The target was a DUF2283 domain-containing protein from Methanobacteriaceae.

Target sequence: MTITNSIEWEYDINGDSMFINEMEPYEYKESIEITDDIILDLDVNNKVVALEILDVSEVFGIEKKYIEQYLESIEADIITTDKLISIKALFTFSLDDESVPKVLDETTENDMGLLIPKTHLTTPAYAK

Starting nanobody, numbered sequentially along the chain: QVQLVEYGGGSVQAGGYLRLSCVASGSVFNIDRMGWYRQAPGKERELVASILSSGRTKYADSVKGRFTISRDNAKNTVYLQMNSLKPEDTAVYYCAAFVRGYGRTEYWGQGTQVTVSS

Modelled complex:
């Protein structure tokens, strides 16, 4: 069963970090560090409710001053098995009037055997 | 509410060292990430180093190998050991804490001046 959540995002230029969270209020439980730069937040029901990206300008190869202005959409799929947690995310930027995709595709061990529902995160059509 | 207080700033000669500390108080239960940022006159604030509650660290390239961040979770305190200081490290150093809940809330200290003279 796939849970689909509408998300909002904020880029912090001082920290070079992006926080992406479900628009509906949730009760935070814990975080999973997928990589040094990618962190997932789970709610009390083990639902994925947020995604944080650190070192964003280096991760995407885009200067900090352009990130907030030109990011158009985010789509992410989080898929788990008893052994692995995977994230595949697509960030679409409008650079020089061209649509430029940036893909994150990372996997880590599911050491605790968490039962995380298959989740799709997406920016709404009209949202930033 | 989280309050952050920085300690340990001051003036040193190039090649010297300083150790900064930052103590968090208040509603400290959900602090996940703490870090040090700096802002020199006329420049934007930049990350120096950050550390998660797990102990994982990140460093700005300009300070790698010279600065070390560490954390005492029992005391809600983060430290920055600054070695081999350069005049380019002169800035106001700010402590930050990031609290998770619905969304992410950030808190900042008042800053402490670090001055490195040649």
């Amino acid at each position: 069963m796939t849970i689909t959540n509408s998300i909002e995002w904020e880029y912090d230029i001082n920290g070079d970090s992006m926080f992406i969270n479900e628009m509906e209020p949730y009760e935070y439980k814990e975080s999973i560090e997928i990589t040094d730069d990618i962190i997932l937040d789970l709610d009390v029901n083990n639902k994925v409710v947020a995604l944080e990206i650190l070192d964003v300008s280096e991760v995407f190869g885009i200067e900090k001053k352009y990130i907030e202005q030109y990011l158009e959409s985010i789509e992410a799929d989080i898929i788990t098995t008893d052994k692995l947690i995977s994230i595949k995310a697509l960030f679409t930027f409008s650079l020089d009037d061209e649509s430029v995709p940036k893909v994150l595709d990372e996997t880590t061990e599911n050491d605790m055997g968490l039962l995380i529902p298959k989740t799709h995160l997406t920016t709404p059509a009209y949202a930033k | 509410q989280v309050q952050l207080v920085e300690y340990g700033g001051g003036s040193v000669q190039a090649g010297g060292y300083l150790r900064l500390s930052c103590v968090a108080s208040g509603s400290v239960f959900n602090i996940d990430r703490m870090g040090w940022y700096r802002q020199a006159p006329g420049k934007e604030r930049e990350l120096v180093a950050s550390i998660l509650s797990s102990g994982r660290t990140k460093y700005a390239d300009s300070v790698k190998g010279r600065f070390t961040i560490s954390r005492d979770n029992a005391k809600n305190t983060v430290y920055l050991q600054m070695n081999s200081l350069k005049p380019e490290d002169t800035a106001v150093y700010y402590c930050a804490a990031f609290v998770r809940g619905y969304g992410r809330t950030e808190y900042w200290g008042q800053g402490t001046q670090v001055t490195v003279s040649s």

All structures and effects of sequence changes were inferred from computational predictions, not measured.

## Round 1: position 56

Predicted binding strength for the p.Arg56Lys variant was about level with the starting sequence, which remained the working design. In CDR2, lysine preserved arginine's salt bridges to target Glu33 and Asp36 but lost an apparently dispensable hydrogen bond to the target's Thr35 backbone.

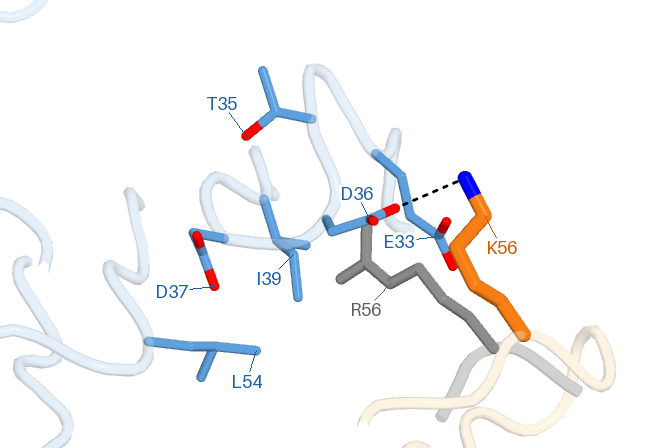
p.Arg56Lys near target Glu33, Thr35 and Asp36, with the old side chain gray, the new one orange and target residues blue. Throughout, dashed lines are the polar contacts of just the one model drawn; a bond that most other predictions lack is treated as absent in the text.

## Round 2: position 56

Introducing p.Arg56Ile left predicted affinity essentially unchanged, and it was not adopted. Isoleucine rested against target Glu33 but formed neither salt bridge, suggesting that charge here contributed little.

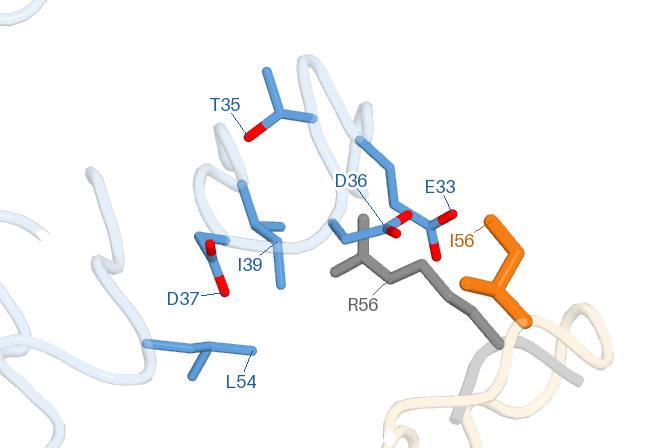
p.Arg56Ile beside target Glu33 and Asp36.

## Round 3: positions 104 and 106

Together, p.Arg104Ile and p.Glu106Thr in CDR3 were predicted to make a far tighter binder, which became the working design. Ile104 retained packing against target Phe19 while giving up arginine's bonds to target Ser17 and Glu52. Thr106 removed a negative charge near target Asp12, and binder Gly101 gained a backbone hydrogen bond to target Tyr26. Nonpolar packing and reduced repulsion may both have helped.

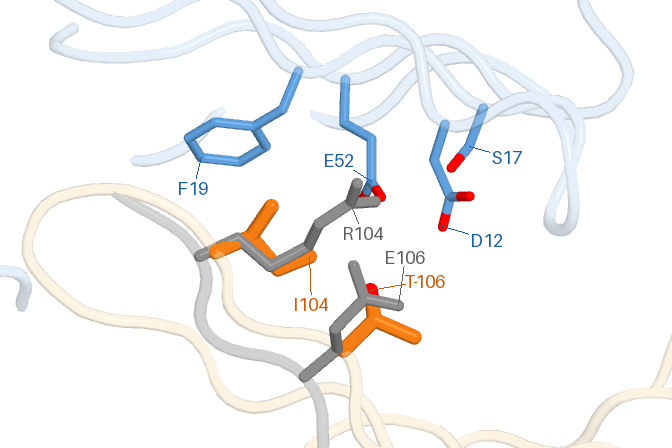
p.Arg104Ile and p.Glu106Thr with target Asp12, Ser17, Phe19 and Glu52.

## Round 4: positions 101 and 103

Modelled binding with p.Gly101Trp and p.Gly103Leu was far weaker than for the working design, and both were discarded. Each CDR3 glycine had hydrogen-bonded through its backbone to target Tyr26. The variant could not be placed reliably, perhaps because the loop could not accommodate both bulky side chains.

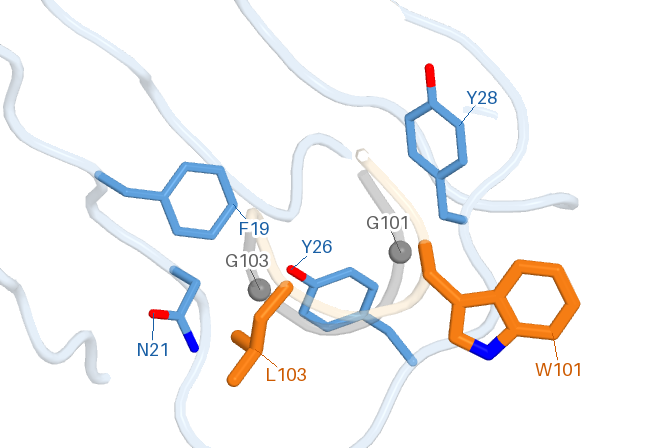
p.Gly101Trp and p.Gly103Leu with target Phe19, Tyr26 and Tyr28.

## Round 5: positions 52 and 101

Introducing p.Leu52Ile and p.Gly101Ile sharply decreased predicted affinity, so neither was kept. In CDR2, Ile52 only grazed target Glu33, against which leucine had packed, while Ile101 lost the backbone bond to target Tyr26. Isoleucine's branching near the backbone may have fitted poorly at either site.

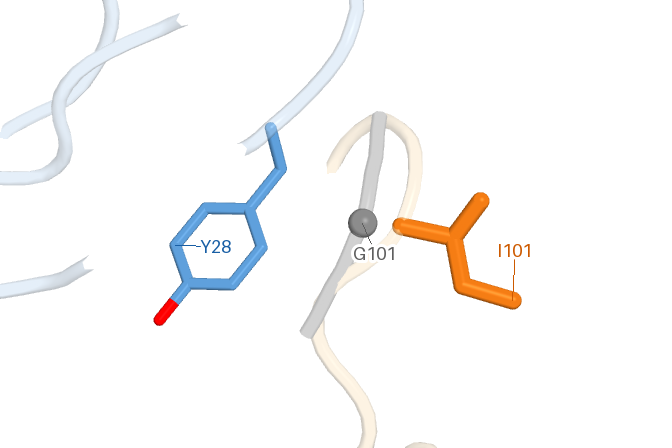
p.Gly101Ile beside target Tyr28.

## Round 6: positions 52 and 103

The pair p.Leu52Arg and p.Gly103Thr was predicted to loosen binding and was rejected. Arg52 added a salt bridge to target Glu33 and packing against target Ile39. Thr103 met target Phe19, but the backbone bonds from binder positions 101 and 103 to target Tyr26 gave way to one from Tyr102, suggesting a rearranged loop. Binder Asp32 also approached the like-charged target Glu52.

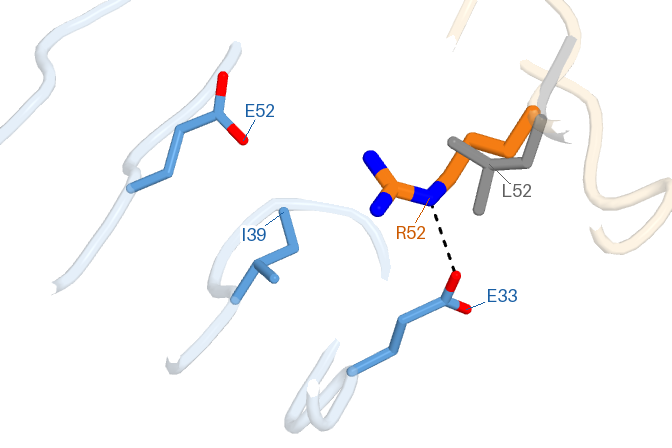
p.Leu52Arg with target Glu33, Ile39 and Glu52.

## Round 7: positions 56 and 101

Computed binding for p.Arg56Tyr with p.Gly101Tyr seemed level with the working design, which was retained. Tyr56 replaced the salt bridge to target Glu33 with packing on Glu33 and Asp36 and a hydrogen bond to the latter. Tyr101 lost the backbone bond to target Tyr26, which was therefore either dispensable or compensated for.

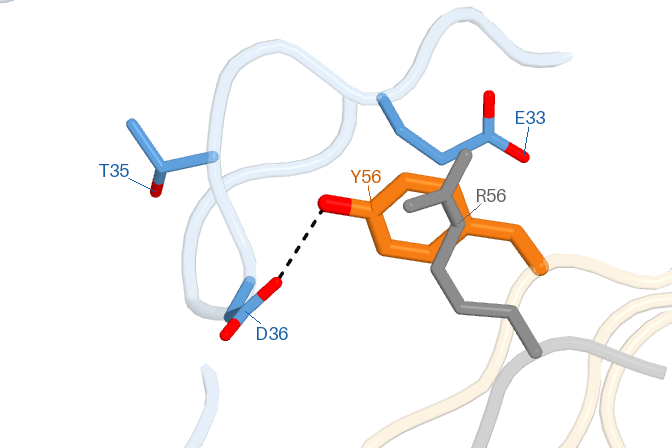
p.Arg56Tyr near target Glu33, Thr35 and Asp36.

## Round 8: position 56

Introducing p.Arg56Ser left expected affinity much the same, and the working design stood. A hydrogen bond replaced the salt bridge to target Glu33, again implying that this position needed no positive charge.

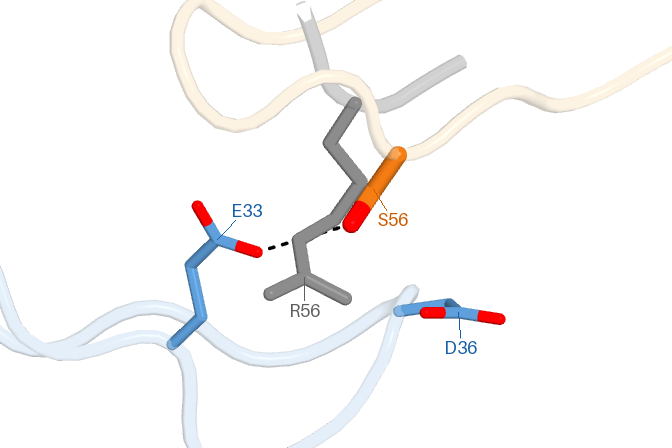
p.Arg56Ser with target Glu33 and Asp36.

## Round 9: positions 52 and 101

Combining p.Leu52Arg with p.Gly101Ser made the modelled binder neither tighter nor looser, and neither was adopted. Arg52 again engaged target Glu33 and Ile39, while Ser101 lost the backbone bond to target Tyr26. Tolerance of Arg52 here pointed to Thr103 as the likelier liability in round 6.

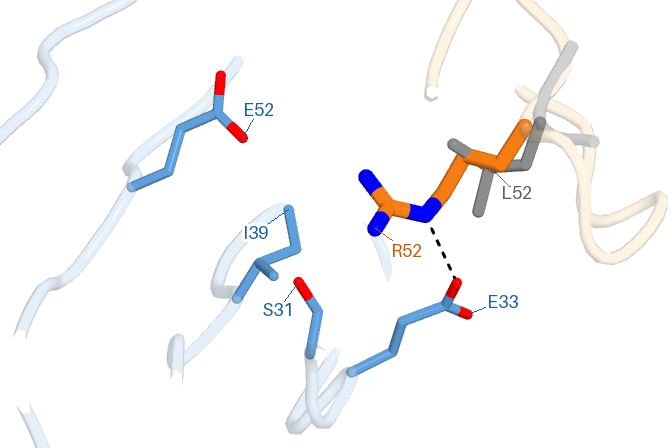
p.Leu52Arg among target Ser31, Glu33, Ile39 and Glu52.

## Round 10: positions 33 and 58

Predicted binding for p.Arg33Tyr with p.Lys58Met fell far below the working design, and the pair was dropped. In CDR1, Arg33 had formed a salt bridge with target Glu52 and lain against target Leu54; in CDR2, Lys58 had paired with target Asp37 and Asp55. No dependable binding orientation emerged, plausibly because both positive charges facing this acidic surface were gone.

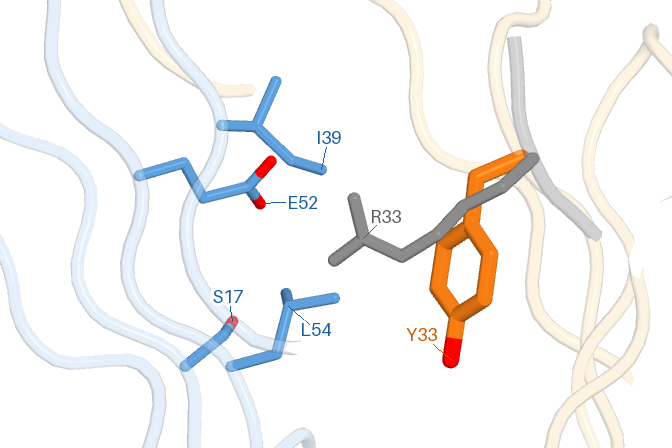
p.Arg33Tyr, laid onto the earlier design's pose, near target Glu52 and Leu54.

## Round 11: positions 32 and 56

Introducing p.Asp32Asn and p.Arg56Ser increased predicted affinity, and both entered the working design. In CDR1, Asp32 had lacked a stable partner, whereas Asn32 brushed target Ser31 and Ile39. Ser56 exchanged the salt bridge to target Glu33 for a hydrogen bond to target Asp36. Framework contact with target Asn14 shifted from binder Arg45 and Trp108 to the Leu47 backbone. Since p.Arg56Ser alone had been neutral, the gain probably depended on Asn32, perhaps through removing negative charge near an acidic surface.

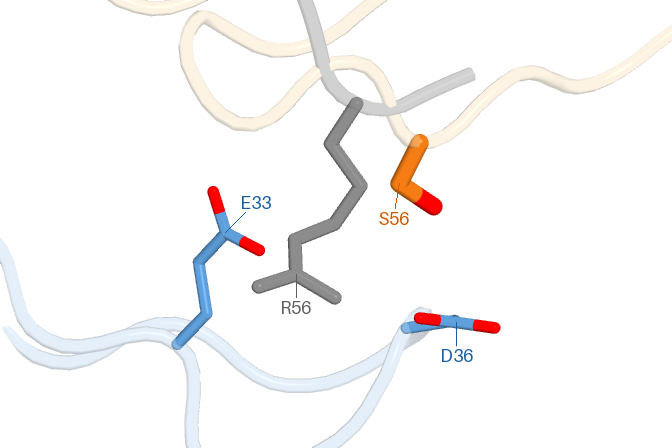
p.Arg56Ser beside target Glu33 and Asp36.

## Round 12: position 102

The CDR3 change p.Tyr102Leu was predicted neither to tighten nor to loosen binding and was not kept. Leucine still lay against target Pro25 and Tyr26 but lost tyrosine's contacts with target Met23 and Glu24. New hydrogen bonds from binder Asn32 to target Tyr28 and Ser31 may have offset losses here and at target Asn14 and Glu33.

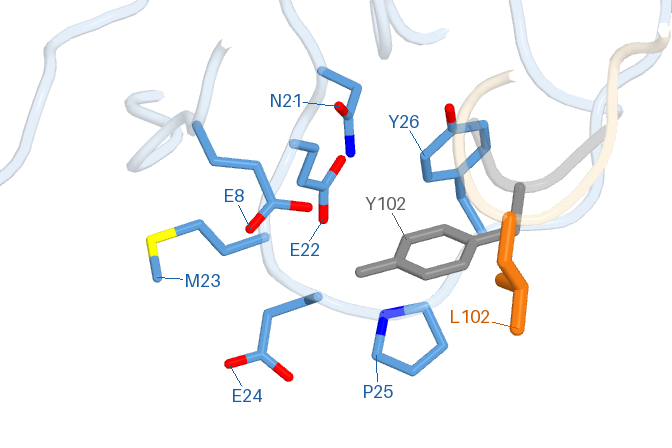
p.Tyr102Leu alongside target Met23, Glu24, Pro25 and Tyr26.

## Round 13: positions 54 and 103

Computed binding with p.Ser54Val and p.Gly103Val was much weaker, leaving the working design in place. Valine could not reproduce the hydrogen bond from binder Ser54 to target Glu33, and at position 103 it may have distorted the backbone that bonded to target Tyr26. The complex was too uncertain to distinguish these explanations.

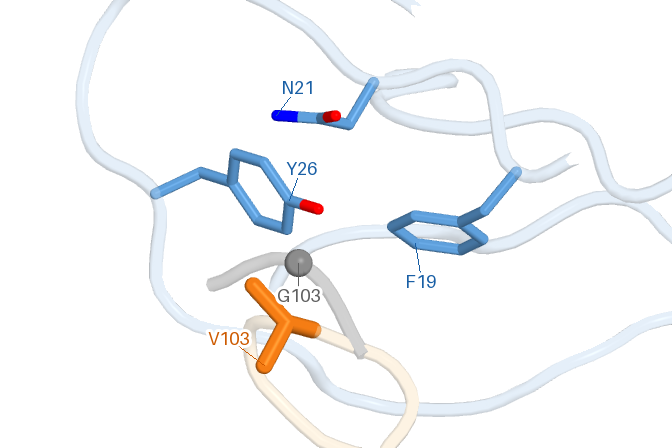
p.Gly103Val with target Phe19, Asn21 and Tyr26.

## Round 14: positions 101 and 103

Introducing p.Gly101Ala and p.Gly103Pro greatly decreased modelled affinity, and both were set aside. Each position lost its backbone bond to target Tyr26, and binder Tyr102 no longer packed against target Met23. Proline restricts the backbone and lacks an amide hydrogen, which may have disrupted this loop.

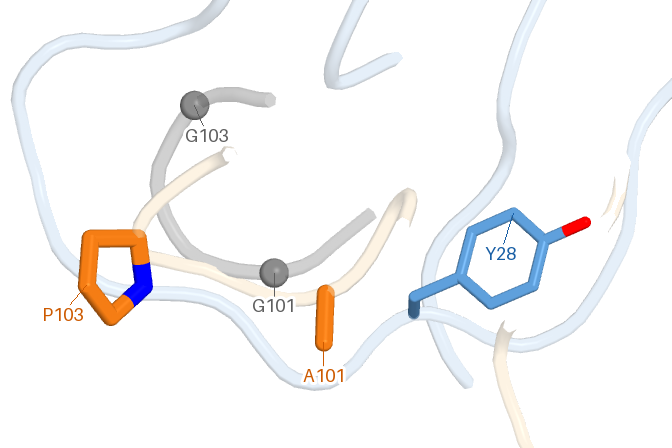
p.Gly101Ala and p.Gly103Pro near target Tyr28, with the old binder laid onto the new pose.

## Round 15: position 53

The CDR2 change p.Ser53His gave a tighter predicted binder and was carried forward. Serine had scarcely reached target Glu33, whereas His53 hydrogen-bonded to it through its backbone, and binder Asn32 and the Ser54 backbone gained bonds to the same glutamate. Histidine thus appeared to act indirectly, by settling the loop around that residue.

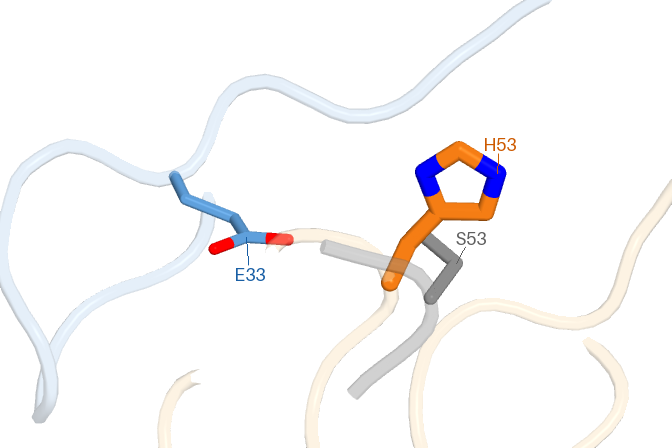
p.Ser53His beside target Glu33.

## Round 16: position 104

Predicted binding for the reversion p.Ile104Arg was weaker than for the working design, so isoleucine stayed. Arginine kept contact with target Phe19, adding salt bridges to target Glu10 and Glu52 and a hydrogen bond to target Ser17. However, binder Asn32 and His53 lost their bonds to target Glu33, as did binder Arg100 to target Ser31. These losses, or the cost of stripping water from arginine, may have outweighed the new pairings.

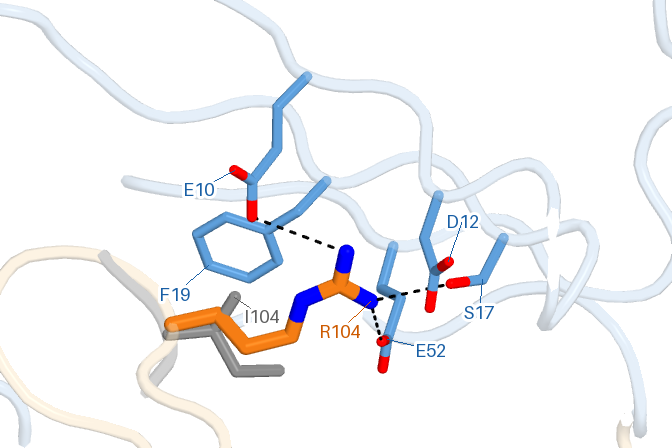
p.Ile104Arg among target Glu10, Ser17, Phe19 and Glu52.

## Round 17: positions 29 and 33

Together, p.Phe29Gly and p.Arg33Lys in CDR1 were predicted to make a far looser binder and were rejected. Phe29 had only skimmed target Lys29, while Arg33 had engaged target Glu52 and Leu54. The variant had no reliable placement despite retaining its charge. Arginine's shape may have mattered, or Phe29 may have supported the loop.

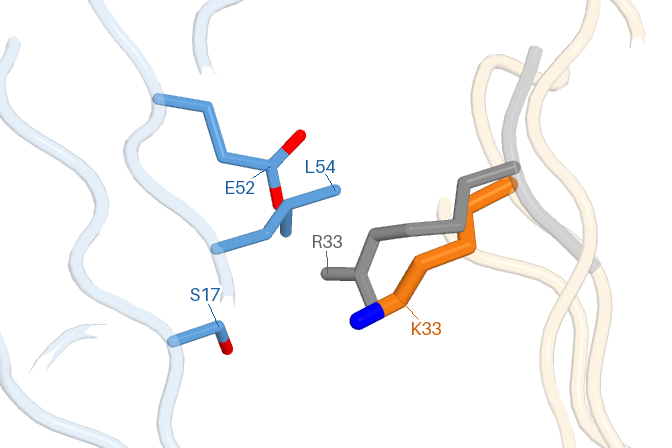
p.Arg33Lys, laid onto the earlier design's pose, near target Ser17, Glu52 and Leu54.

## The resulting design

The best design combined p.Asp32Asn, p.Ser53His, p.Arg56Ser, p.Arg104Ile and p.Glu106Thr, and was predicted to bind far more tightly than the starting nanobody.

Final sequence: QVQLVEYGGGSVQAGGYLRLSCVASGSVFNINRMGWYRQAPGKERELVASILHSGSTKYADSVKGRFTISRDNAKNTVYLQMNSLKPEDTAVYYCAAFVRGYGITTYWGQGTQVTVSS

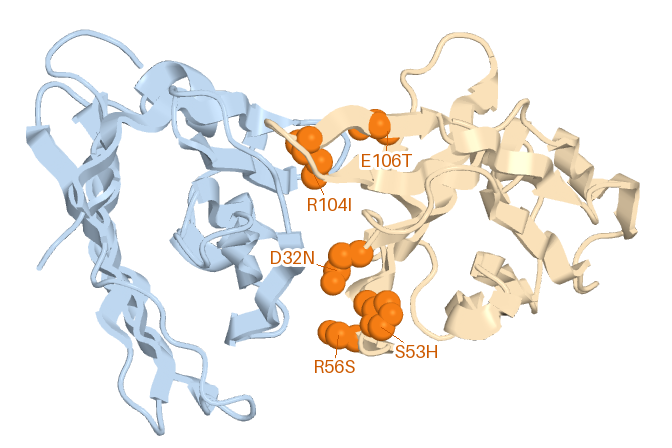
The final complex, with the target pale blue, the binder pale orange and side chains differing from the start as orange spheres.

The predictions favored a binder that met the target's acidic surface with well-placed basic residues: Arg33 against target Glu52, Lys58 against target Asp37 and Asp55, and Arg100 against target Asp41 and Glu52, although none was tested alone. They preferred nonpolar isoleucine to arginine at binder position 104, against target Phe19, and histidine to serine at 53, where binder Asn32, Leu52, His53 and Ser54 surrounded target Glu33. Neutral residues at binder positions 32 and 106 accompanied gains, arguing against acidic side chains there.

In CDR3, the predictions favored glycine at 103, bonded through its backbone to target Tyr26. Every variant replacing it fared worse, though each carried a second change. Binder position 101 accepted serine or tyrosine in paired changes, 102 accepted leucine against target Pro25 and Tyr26, and 56 accepted varied chemistry. On this evidence, the things to avoid were crowding Gly103, removing the binder's charges at 33 and 58 together, and assuming that extra salt bridges would strengthen predicted binding.